The target is a CoA-binding domain-containing protein from Bacteroidota, possibly a single domain of the full protein, and the binder is a nanobody (VHH). All structures and binding effects described here are computed, and none has been measured.

Target sequence: MSDKKKTVVLGASPNPDRYSFLAVNKLTAHGHPVVAIGKKAAQIGNIPISTDHPSQEDVDTVTLYMNPGNQKEYYDYIMNLHPKRIIFNPGTENDELAKMAGEKGIDTLEACTLVLLSTGQY

Starting nanobody, numbered sequentially along the chain: EVQLVESGGGLVQPGGSLRLSCAASGYSVSRYYMGWYRQAPGKGREFVAAIYRNGTTNYADSVKGRFTISRDNSKNTVYLQMNSLRAEDTAVYYCAAAGFSDDGYAYWGQGTQVTVSS

In silico complex, binder last:
């Protein structure tokens, strides 16, 4: 088993004042493979932000940086990724998606990704 | 409109204590994430403590056992109790709330200065 967790960041932004920007950088600095998906094609260091829903294998974690309303267009994508867990960062909590995930055996966690990385709990 | 107002900072000797307050308006401290971050001169903003909507807390390793985050829902206020203060705790302390917008938007207060000096 790899000790690195391939992570899909939904709601990535190239704006350095956003939590999602900081999260992509910190995940990368910790050696986690990152796929960043957002509304505008851009770059965060060497990590491109895609506007597509790219197919991905072996996803450990989906971490959300978008409100519950905007999450709805990603429900099928998230379920098709079959992640081991979904992290609901603060402001993204979504009981509907958490219930869907639980029905498919996907773990859910309400936590700040930056906090988990900073405290060794990722 | 979300507004966060920090207070309680000041000058304190090493080993002393301070309690910071963050009064929120336009944002329910009982229903949503609240965090404390700090920024020393010439450094980036670093995580200190967080409390989640379910009451779970997290702390940076450098403050575990010395700092406690809590909230008073009746006053819509979050606190940071800081004990056993050290010189390295000197910083501007900011409370933070998660935004309701996309991309991980954050609301920040204007900060309160904590100075630990003998």
């Amino acid at each position: 088993m790899s000790d690195k967790k391939k992570t899909v960041v939904l709601g990535a932004s190239p704006n350095p004042d956003r939590y999602s920007f900081l999260a992509v950088n910190k995940l990368t600095a910790h050696g986690h493979p990152v796929v960043a998906i957002g509304k505008k094609a851009a770059q965060i260091g060497n990590i491109p932000i895609s506007t597509d829903h790219p197919s991905q294998e072996d996803v450990d974690t989906v971490t959300l940086y978008m409100n519950p309303g905007n999450q709805k267009e990603y429900y099928d994508y998230i379920m098709n990724l079959h992640p081991k867990r979904i992290i609901f960062n603060p402001g993204t909590e979504n009981d509907e998606l958490a219930k869907m995930a639980g029905e498919k055996g996907i773990d859910t966690l309400e936590a700040c990704t930056l906090v988990l990385l900073s405290t060794g709990q990722y | 409109e979300v507004q966060l107002v920090e207070s309680g900072g000041g000058l304190v000797q090493p080993g002393g204590s301070l309690r910071l307050s963050c009064a929120a308006s336009g944002y329910s401290v009982s229903r949503y994430y609240m965090g404390w971050y700090r920024q020393a001169p010439g450094k980036g903003r670093e995580f200190v403590a967080a409390i989640y909507r379910n009451g779970t807390t997290n702390y940076a390793d450098s403050v575990k056992g010395r700092f406690t985050i809590s909230r008073d829902n009746s006053k819509n206020t979050v606190y940071l109790q800081m004990n056993s203060l050290r010189a390295e705790d000197t910083a501007v302390y900011y409370c933070a709330a998660a935004g309701f917008s996309d991309d991980g938007y954050a609301y920040w207060g204007q900060g309160t200065q904590v100075t630990v000096s003998s």

Much of the site is made of target loops, which carry R18, K39, Y65 to N67, N89 to E93, C112 and Q121. A strand contributes E110 and A111, and helices supply Y19, N70, D95, V115, L116, S118 and T119.

In the starting model, the nanobody's Y33 (CDR1) and A98 (CDR3) rest on target P90. In CDR2, Y52 lies against target A111 and N58 against target V115, while R53 touches target E93 and forms salt bridges with D95 and E110. Framework F47 covers target V115 and T119. CDR3 residues D102 to A106 run along target R18, Y19 and the Y65 loop. Each variant is made from, and compared with, the best design so far, called the parent.

When Y33F/Y52L is introduced into the starting design, predicted binding to the target is weakened. Phenylalanine keeps the ring that meets target P90 but lacks the hydroxyl, and leucine removes the aromatic face beside target A111. The variant cannot be placed reliably on the target, so its new contacts are unknown and neither replacement can be singled out. The parent stays.

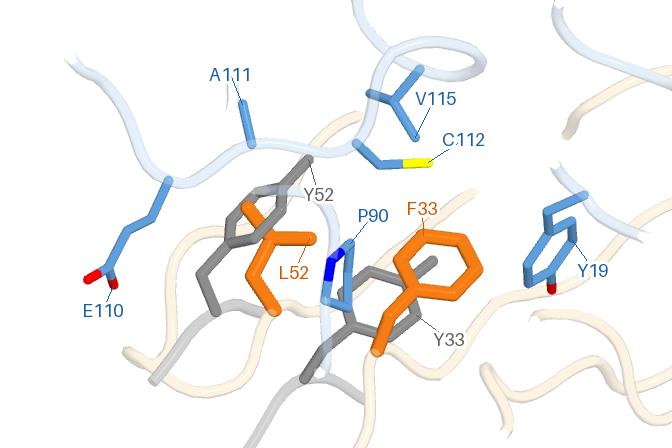
Y33F/Y52L beside target Y19, P90, A111 and V115, with old side chains in gray, new ones in orange and target residues in blue. Throughout, dashed lines are the polar contacts of just the one model drawn; only those that persist from model to model count as bonds in the text.

The predicted effect of Y33R/Y52H on affinity is detrimental. The same tyrosines give way to a charged side chain and a smaller polar ring. Target P90 and A111 have nonpolar side chains, which plausibly offer little in return for burying such groups, but no trustworthy model of the complex confirms this. Both replacements are dropped.

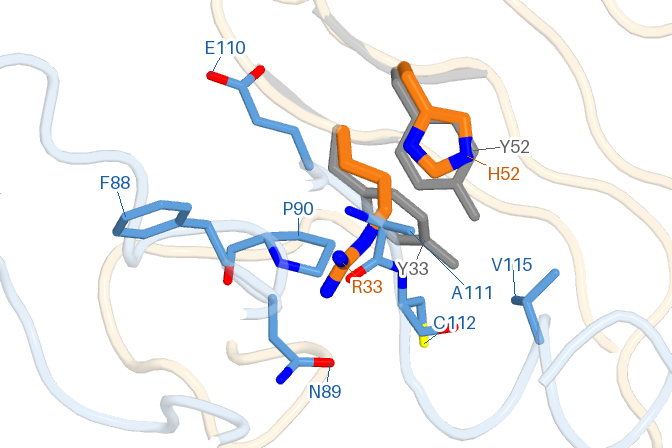
Y33R/Y52H laid onto the parent's pose, near target P90, E110, A111 and C112.

Owing to R53H/A98T, the modelled complex weakens. Histidine is shorter than arginine and mostly uncharged, so it is unlikely to keep the salt bridges with target D95 and E110. Threonine adds a branched, polar group where alanine meets target P90. Either could be responsible, since the variant's position on the target is uncertain, and the parent is retained.

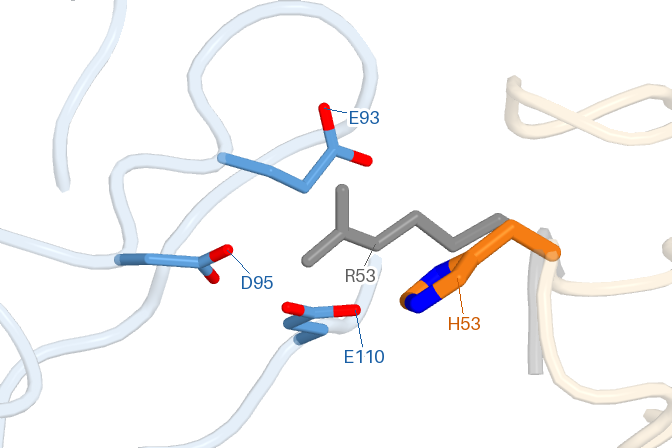
R53H laid onto the parent's pose, facing target E93, D95 and E110.

Incorporating Y33R/F100I is expected to reduce affinity. Arginine again displaces the ring on target P90, while F100 in CDR3 only grazes target N67 in the parent. Y33R has now appeared in two unfavorable pairs, which casts suspicion on it, although it is not isolated and the new contacts cannot be read. The variant is set aside.

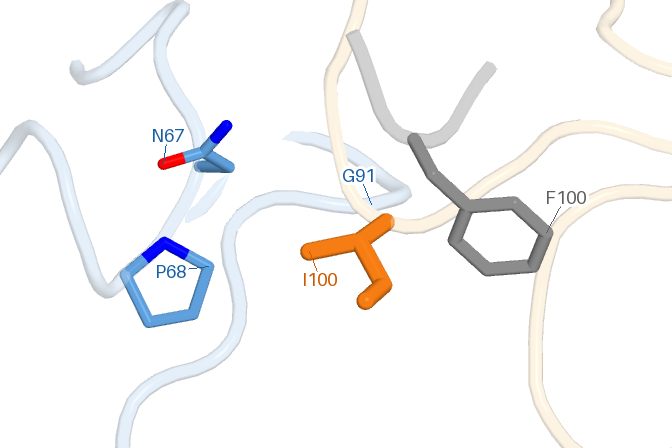
F100I near target N67, P68 and G91.

With Y52L/A98Y introduced into the parent, binding is predicted to be weaker. A ring is removed beside target A111, and another is added where only a methyl group meets target P90. Crowding at binder position 98 and lost surface at 52 are both possible, but the prediction settles on no dependable arrangement. Neither replacement is kept.

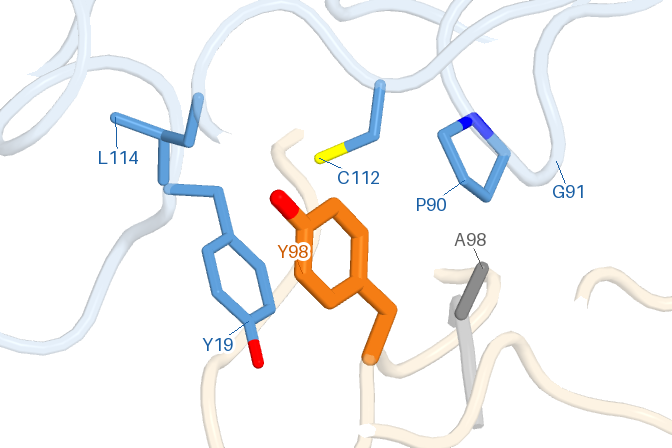
A98Y among target Y19, P90, G91 and C112.

For Y52D/G104P, the computed effect on affinity is detrimental. In the parent, the backbone of CDR3 G104 hydrogen-bonds to that of target Y19. Proline has no amide hydrogen and restricts the backbone, so it may disrupt this pairing. Aspartate at binder position 52 would also bring negative charge near target E110. Both are inferences without a reliable structure, and the parent stands.

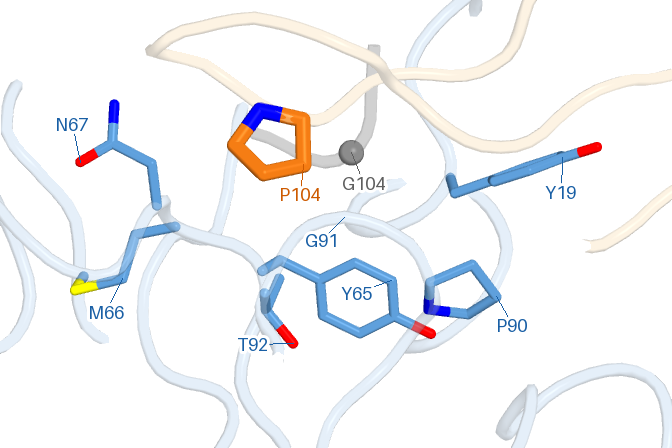
G104P near target Y19, Y65, P90 and G91.

As a result of Y52F/A98L, the complex is predicted to weaken. The ring beside target A111 loses only its hydroxyl, and the side chain on target P90 grows while staying nonpolar. These are modest chemical changes, yet the variant has no well-defined binding mode, so contacts do not explain the result. The pair is discarded.

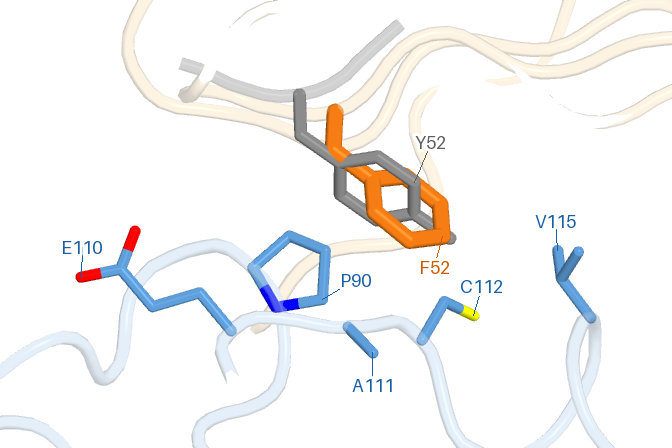
Y52F beside target E110, A111, C112 and V115.

Incorporating Y52I/D102N lowers the computed affinity. The parent's D102 forms a salt bridge with target K39 and hydrogen-bonds to target N70 and the backbone of N67. Asparagine can still hydrogen-bond but has no charge, and isoleucine takes away the ring at target A111. With the new complex unresolved, the cost cannot be divided between them. The starting design remains the parent.

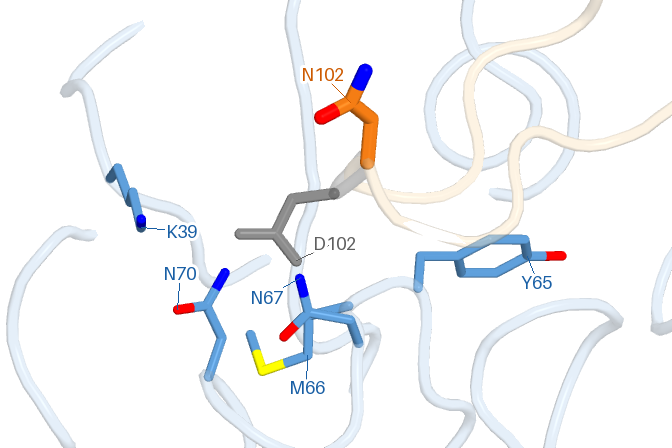
D102N near target K39, M66, N67 and N70.

When N58H/S101G is introduced, predicted binding is greatly improved. H58 lies against target V115, as the asparagine did. In CDR3, S101 has no steady contact, whereas G101 brushes target Y65 to N67, G91 and T92. Elsewhere, binder Y37 gains contact with target Y19, the backbone of binder A97 hydrogen-bonds to that same tyrosine, and binder Y52 reaches target V115, although R53 loses its salt bridge to target D95. Glycine may let CDR3 settle closer, and histidine may cover the valine better, but their shares are unknown. This variant becomes the parent.

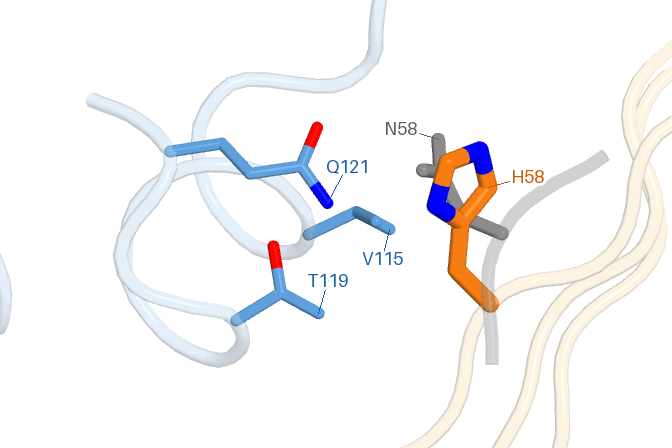
N58H beside target V115, T119 and Q121.

The predicted effect of A98M/G104Y is strongly detrimental. M98 keeps the contact with target P90 and adds Y19. Y104 retains the backbone hydrogen bond to target Y19 but loses the one to Y65, instead lying against target Y65, G91 and T92 and bonding to the G91 backbone. The nanobody shifts, and despite some new contacts, binder Y37 leaves target Y19 and binder Y52 leaves target V115. The added bulk probably pushes it out of a better fit, so touching more residues locally is no guarantee of progress. The parent is kept.

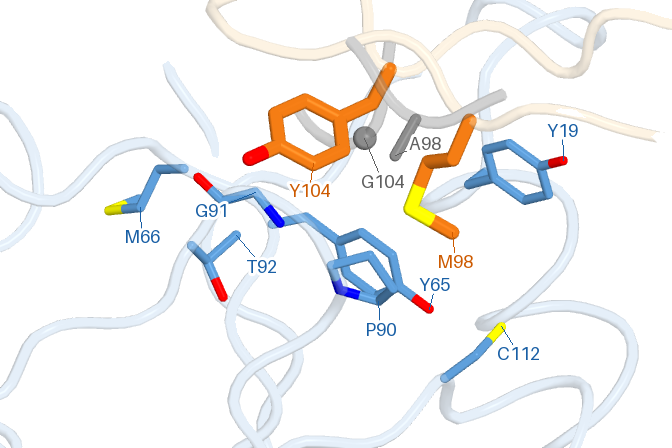
A98M/G104Y among target Y19, Y65, P90, G91 and T92.

Owing to Y33K/G101K, the modelled complex weakens sharply. The parent's Y33 rests on target P90 and C112, and G101 sits close to the target's Y65 and G91 loops. Lysines would put charge on a nonpolar patch and a long side chain where there seems to be little room. No credible placement emerges to test either explanation, and both replacements are rejected.

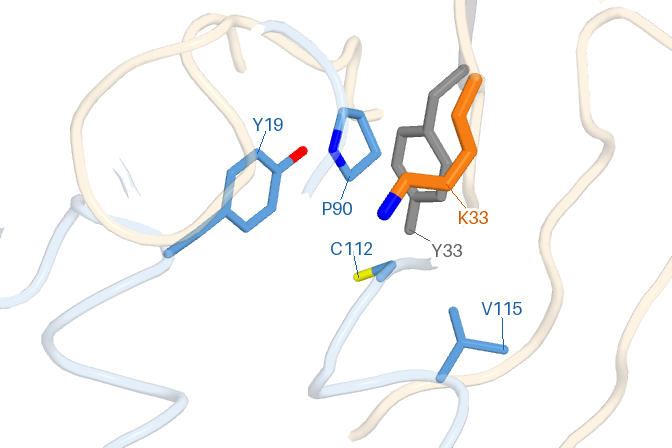
Y33K laid onto the parent's pose, near target Y19, P90, C112 and V115.

Incorporating G99N/F100M is predicted to boost affinity. G99 has no steady contact, and N99 only skims target Y19, N67, P90 and G91. The larger change is next door: F100 rests on target G91, whereas M100 nestles among target Y19, Y65, N89, P90 and C112 and forms a main-chain hydrogen bond with P90. The nanobody shifts, restoring the R53 salt bridge to target D95 and bringing H58 onto target L116, while giving up contacts that include binder Y37 on target Y19. Flexible methionine plausibly enters a largely nonpolar recess that the rigid ring does not, though N99 may help shape the loop. Both replacements are carried forward.

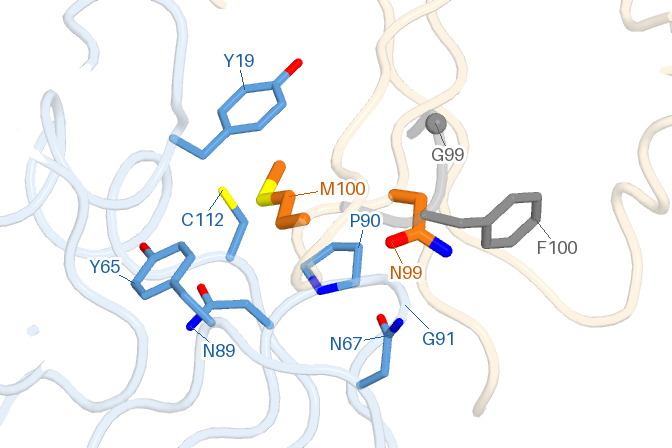
G99N/F100M with the old binder laid onto the new pose, among target Y19, Y65, N89, P90 and C112.

When Y52I/N54R is introduced into this parent, predicted binding is much weakened. Y52 spans target E110, A111 and C112, but I52 reaches only E110. R54, also in CDR2, turns a light touch on target E110 into salt bridges with D95 and E110. Binder H58 loses target L116, while binder Y32 gains target G91. The new charge pairs apparently fail to offset the lost packing, perhaps because binder R53 already engages those acids. The parent is unchanged.

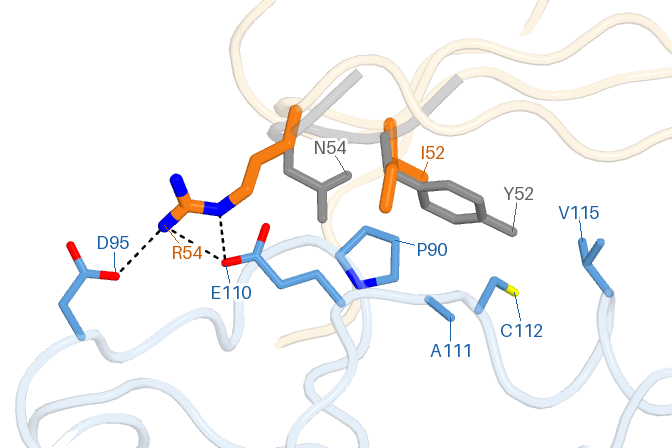
Y52I/N54R beside target D95, E110, A111 and C112.

The computed effect of Y32N/A98L on affinity is beneficial. Binder position 32, in CDR1, has no steady target contact before or after. L98 meets target Y19 as A98 now does, and binder D102 loses a hydrogen bond to target N67, so the contacts alone do not explain the gain. Leucine may cover the tyrosine ring more fully. A98L was earlier part of an unfavorable pair with Y52F, but both its partner and the surrounding CDR3 differ here. This variant becomes the parent.

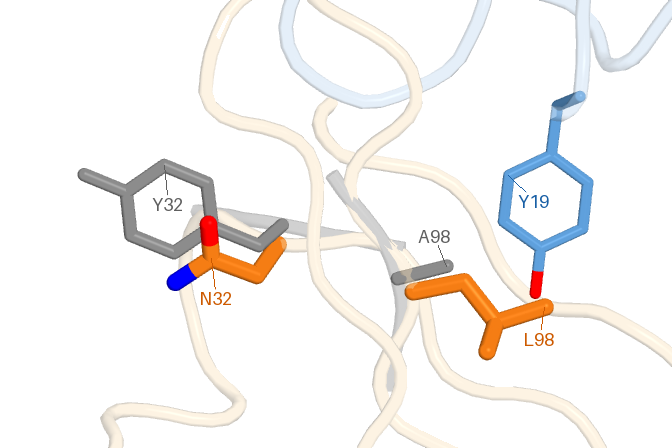
Y32N/A98L shown with target Y19.

With T56N/L98V, the complex is predicted to weaken greatly. T56 in CDR2 grazes target E110, and N56 makes no steady contact. V98 still touches target Y19, but binder N54 loses target E110, and binder D102 loses its packing and its backbone hydrogen bond to target N67. Shorter, beta-branched valine may support CDR3 less well than leucine, while N56 may disturb CDR2. Neither is carried forward.

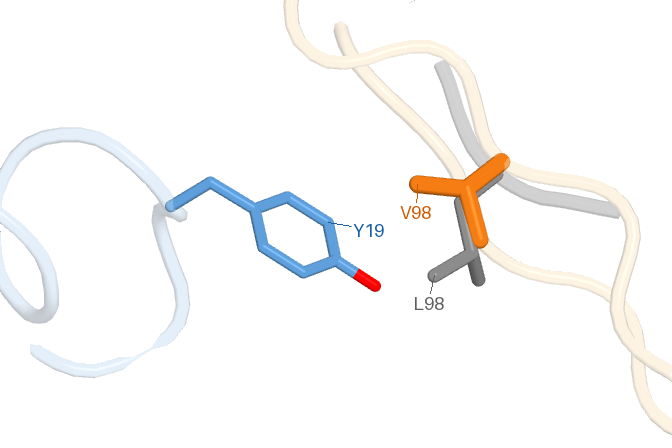
L98V beside target Y19.

Incorporating H58L/D102F is expected to reduce affinity substantially. L58 keeps target V115 but trades L116 for Q121. F102 retains a backbone hydrogen bond to target R18 and gains one to Y65, but loses the aspartate's hydrogen bonds to target N67 and N70 and its contact with M66. A phenyl ring cannot satisfy those polar partners, which is a likely cost, although H58L may contribute. The parent stays.

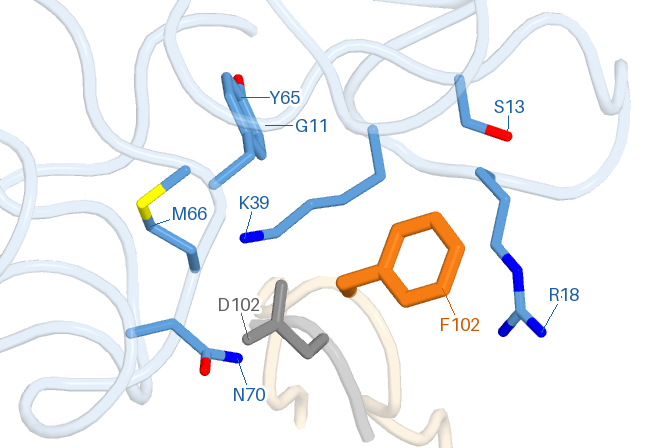
D102F near target R18, K39, Y65, M66 and N70.

When D102N/D103N is introduced, predicted binding is left essentially unchanged. N102 keeps the hydrogen bonds to target R18, N70 and the N67 backbone, and still touches M66, though its other contacts with N67 lapse. Binder position 103 only skims target R18 in either form. Removing both charges costs little, which suggests that hydrogen bonding matters more than charge in this parent. With no gain, the aspartates are retained.

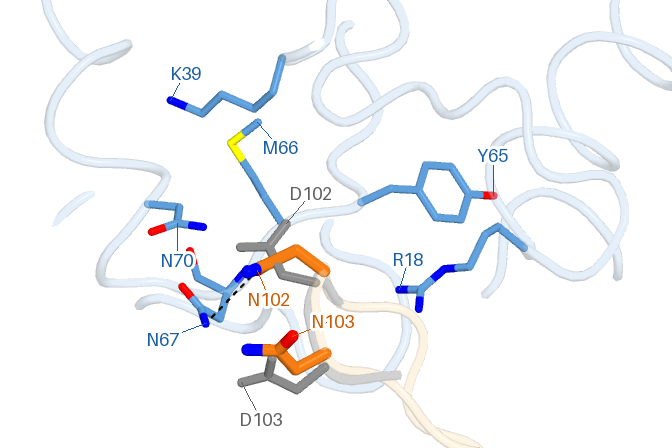
D102N/D103N near target R18, K39, M66, N67 and N70.

The best design overall carries Y32N/N58H/A98L/G99N/F100M/S101G. It is predicted to bind far better than the starting nanobody, and its interface is modelled with confidence.

Final sequence: EVQLVESGGGLVQPGGSLRLSCAASGYSVSRNYMGWYRQAPGKGREFVAAIYRNGTTHYADSVKGRFTISRDNSKNTVYLQMNSLRAEDTAVYYCAALNMGDDGYAYWGQGTQVTVSS

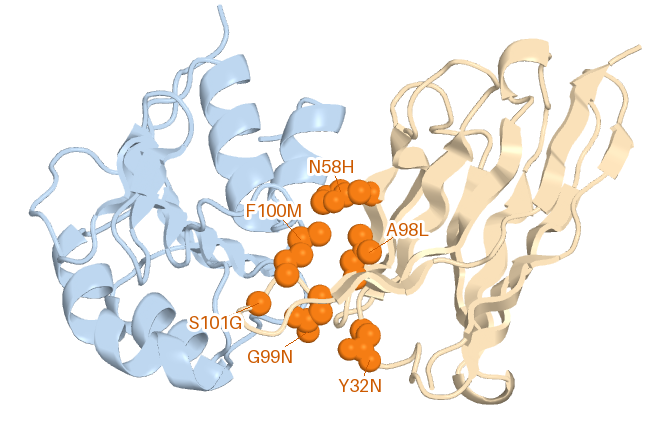
The whole final complex, with the target in pale blue, the binder in pale orange and the side chains that differ from the start as orange spheres.

The predictions favor a binder whose CDR3 fits closely around target Y19, Y65, P90 and C112. That means a flexible nonpolar side chain such as methionine at binder position 100, leucine at 98 against target Y19, and glycine at 101. Position 102 suits a small hydrogen-bonding residue, aspartate or asparagine, facing target N67 and N70. Around this center, the favored design keeps Y33 on target P90, Y52 on target A111 and C112, positively charged R53 at target D95 and E110, and the rings of F47 and H58 on the target's V115 helix.

The predictions disfavor every variant that replaces binder Y33 or Y52, as well as those with proline or tyrosine at 104, lysine at 101, phenylalanine at 102 or a beta-branched residue at 98. Extra salt bridges or bulk do not appear to compensate for a disturbed fit. Because all replacements come in pairs, these preferences are firmest for the combinations modelled and remain inferences for any single position.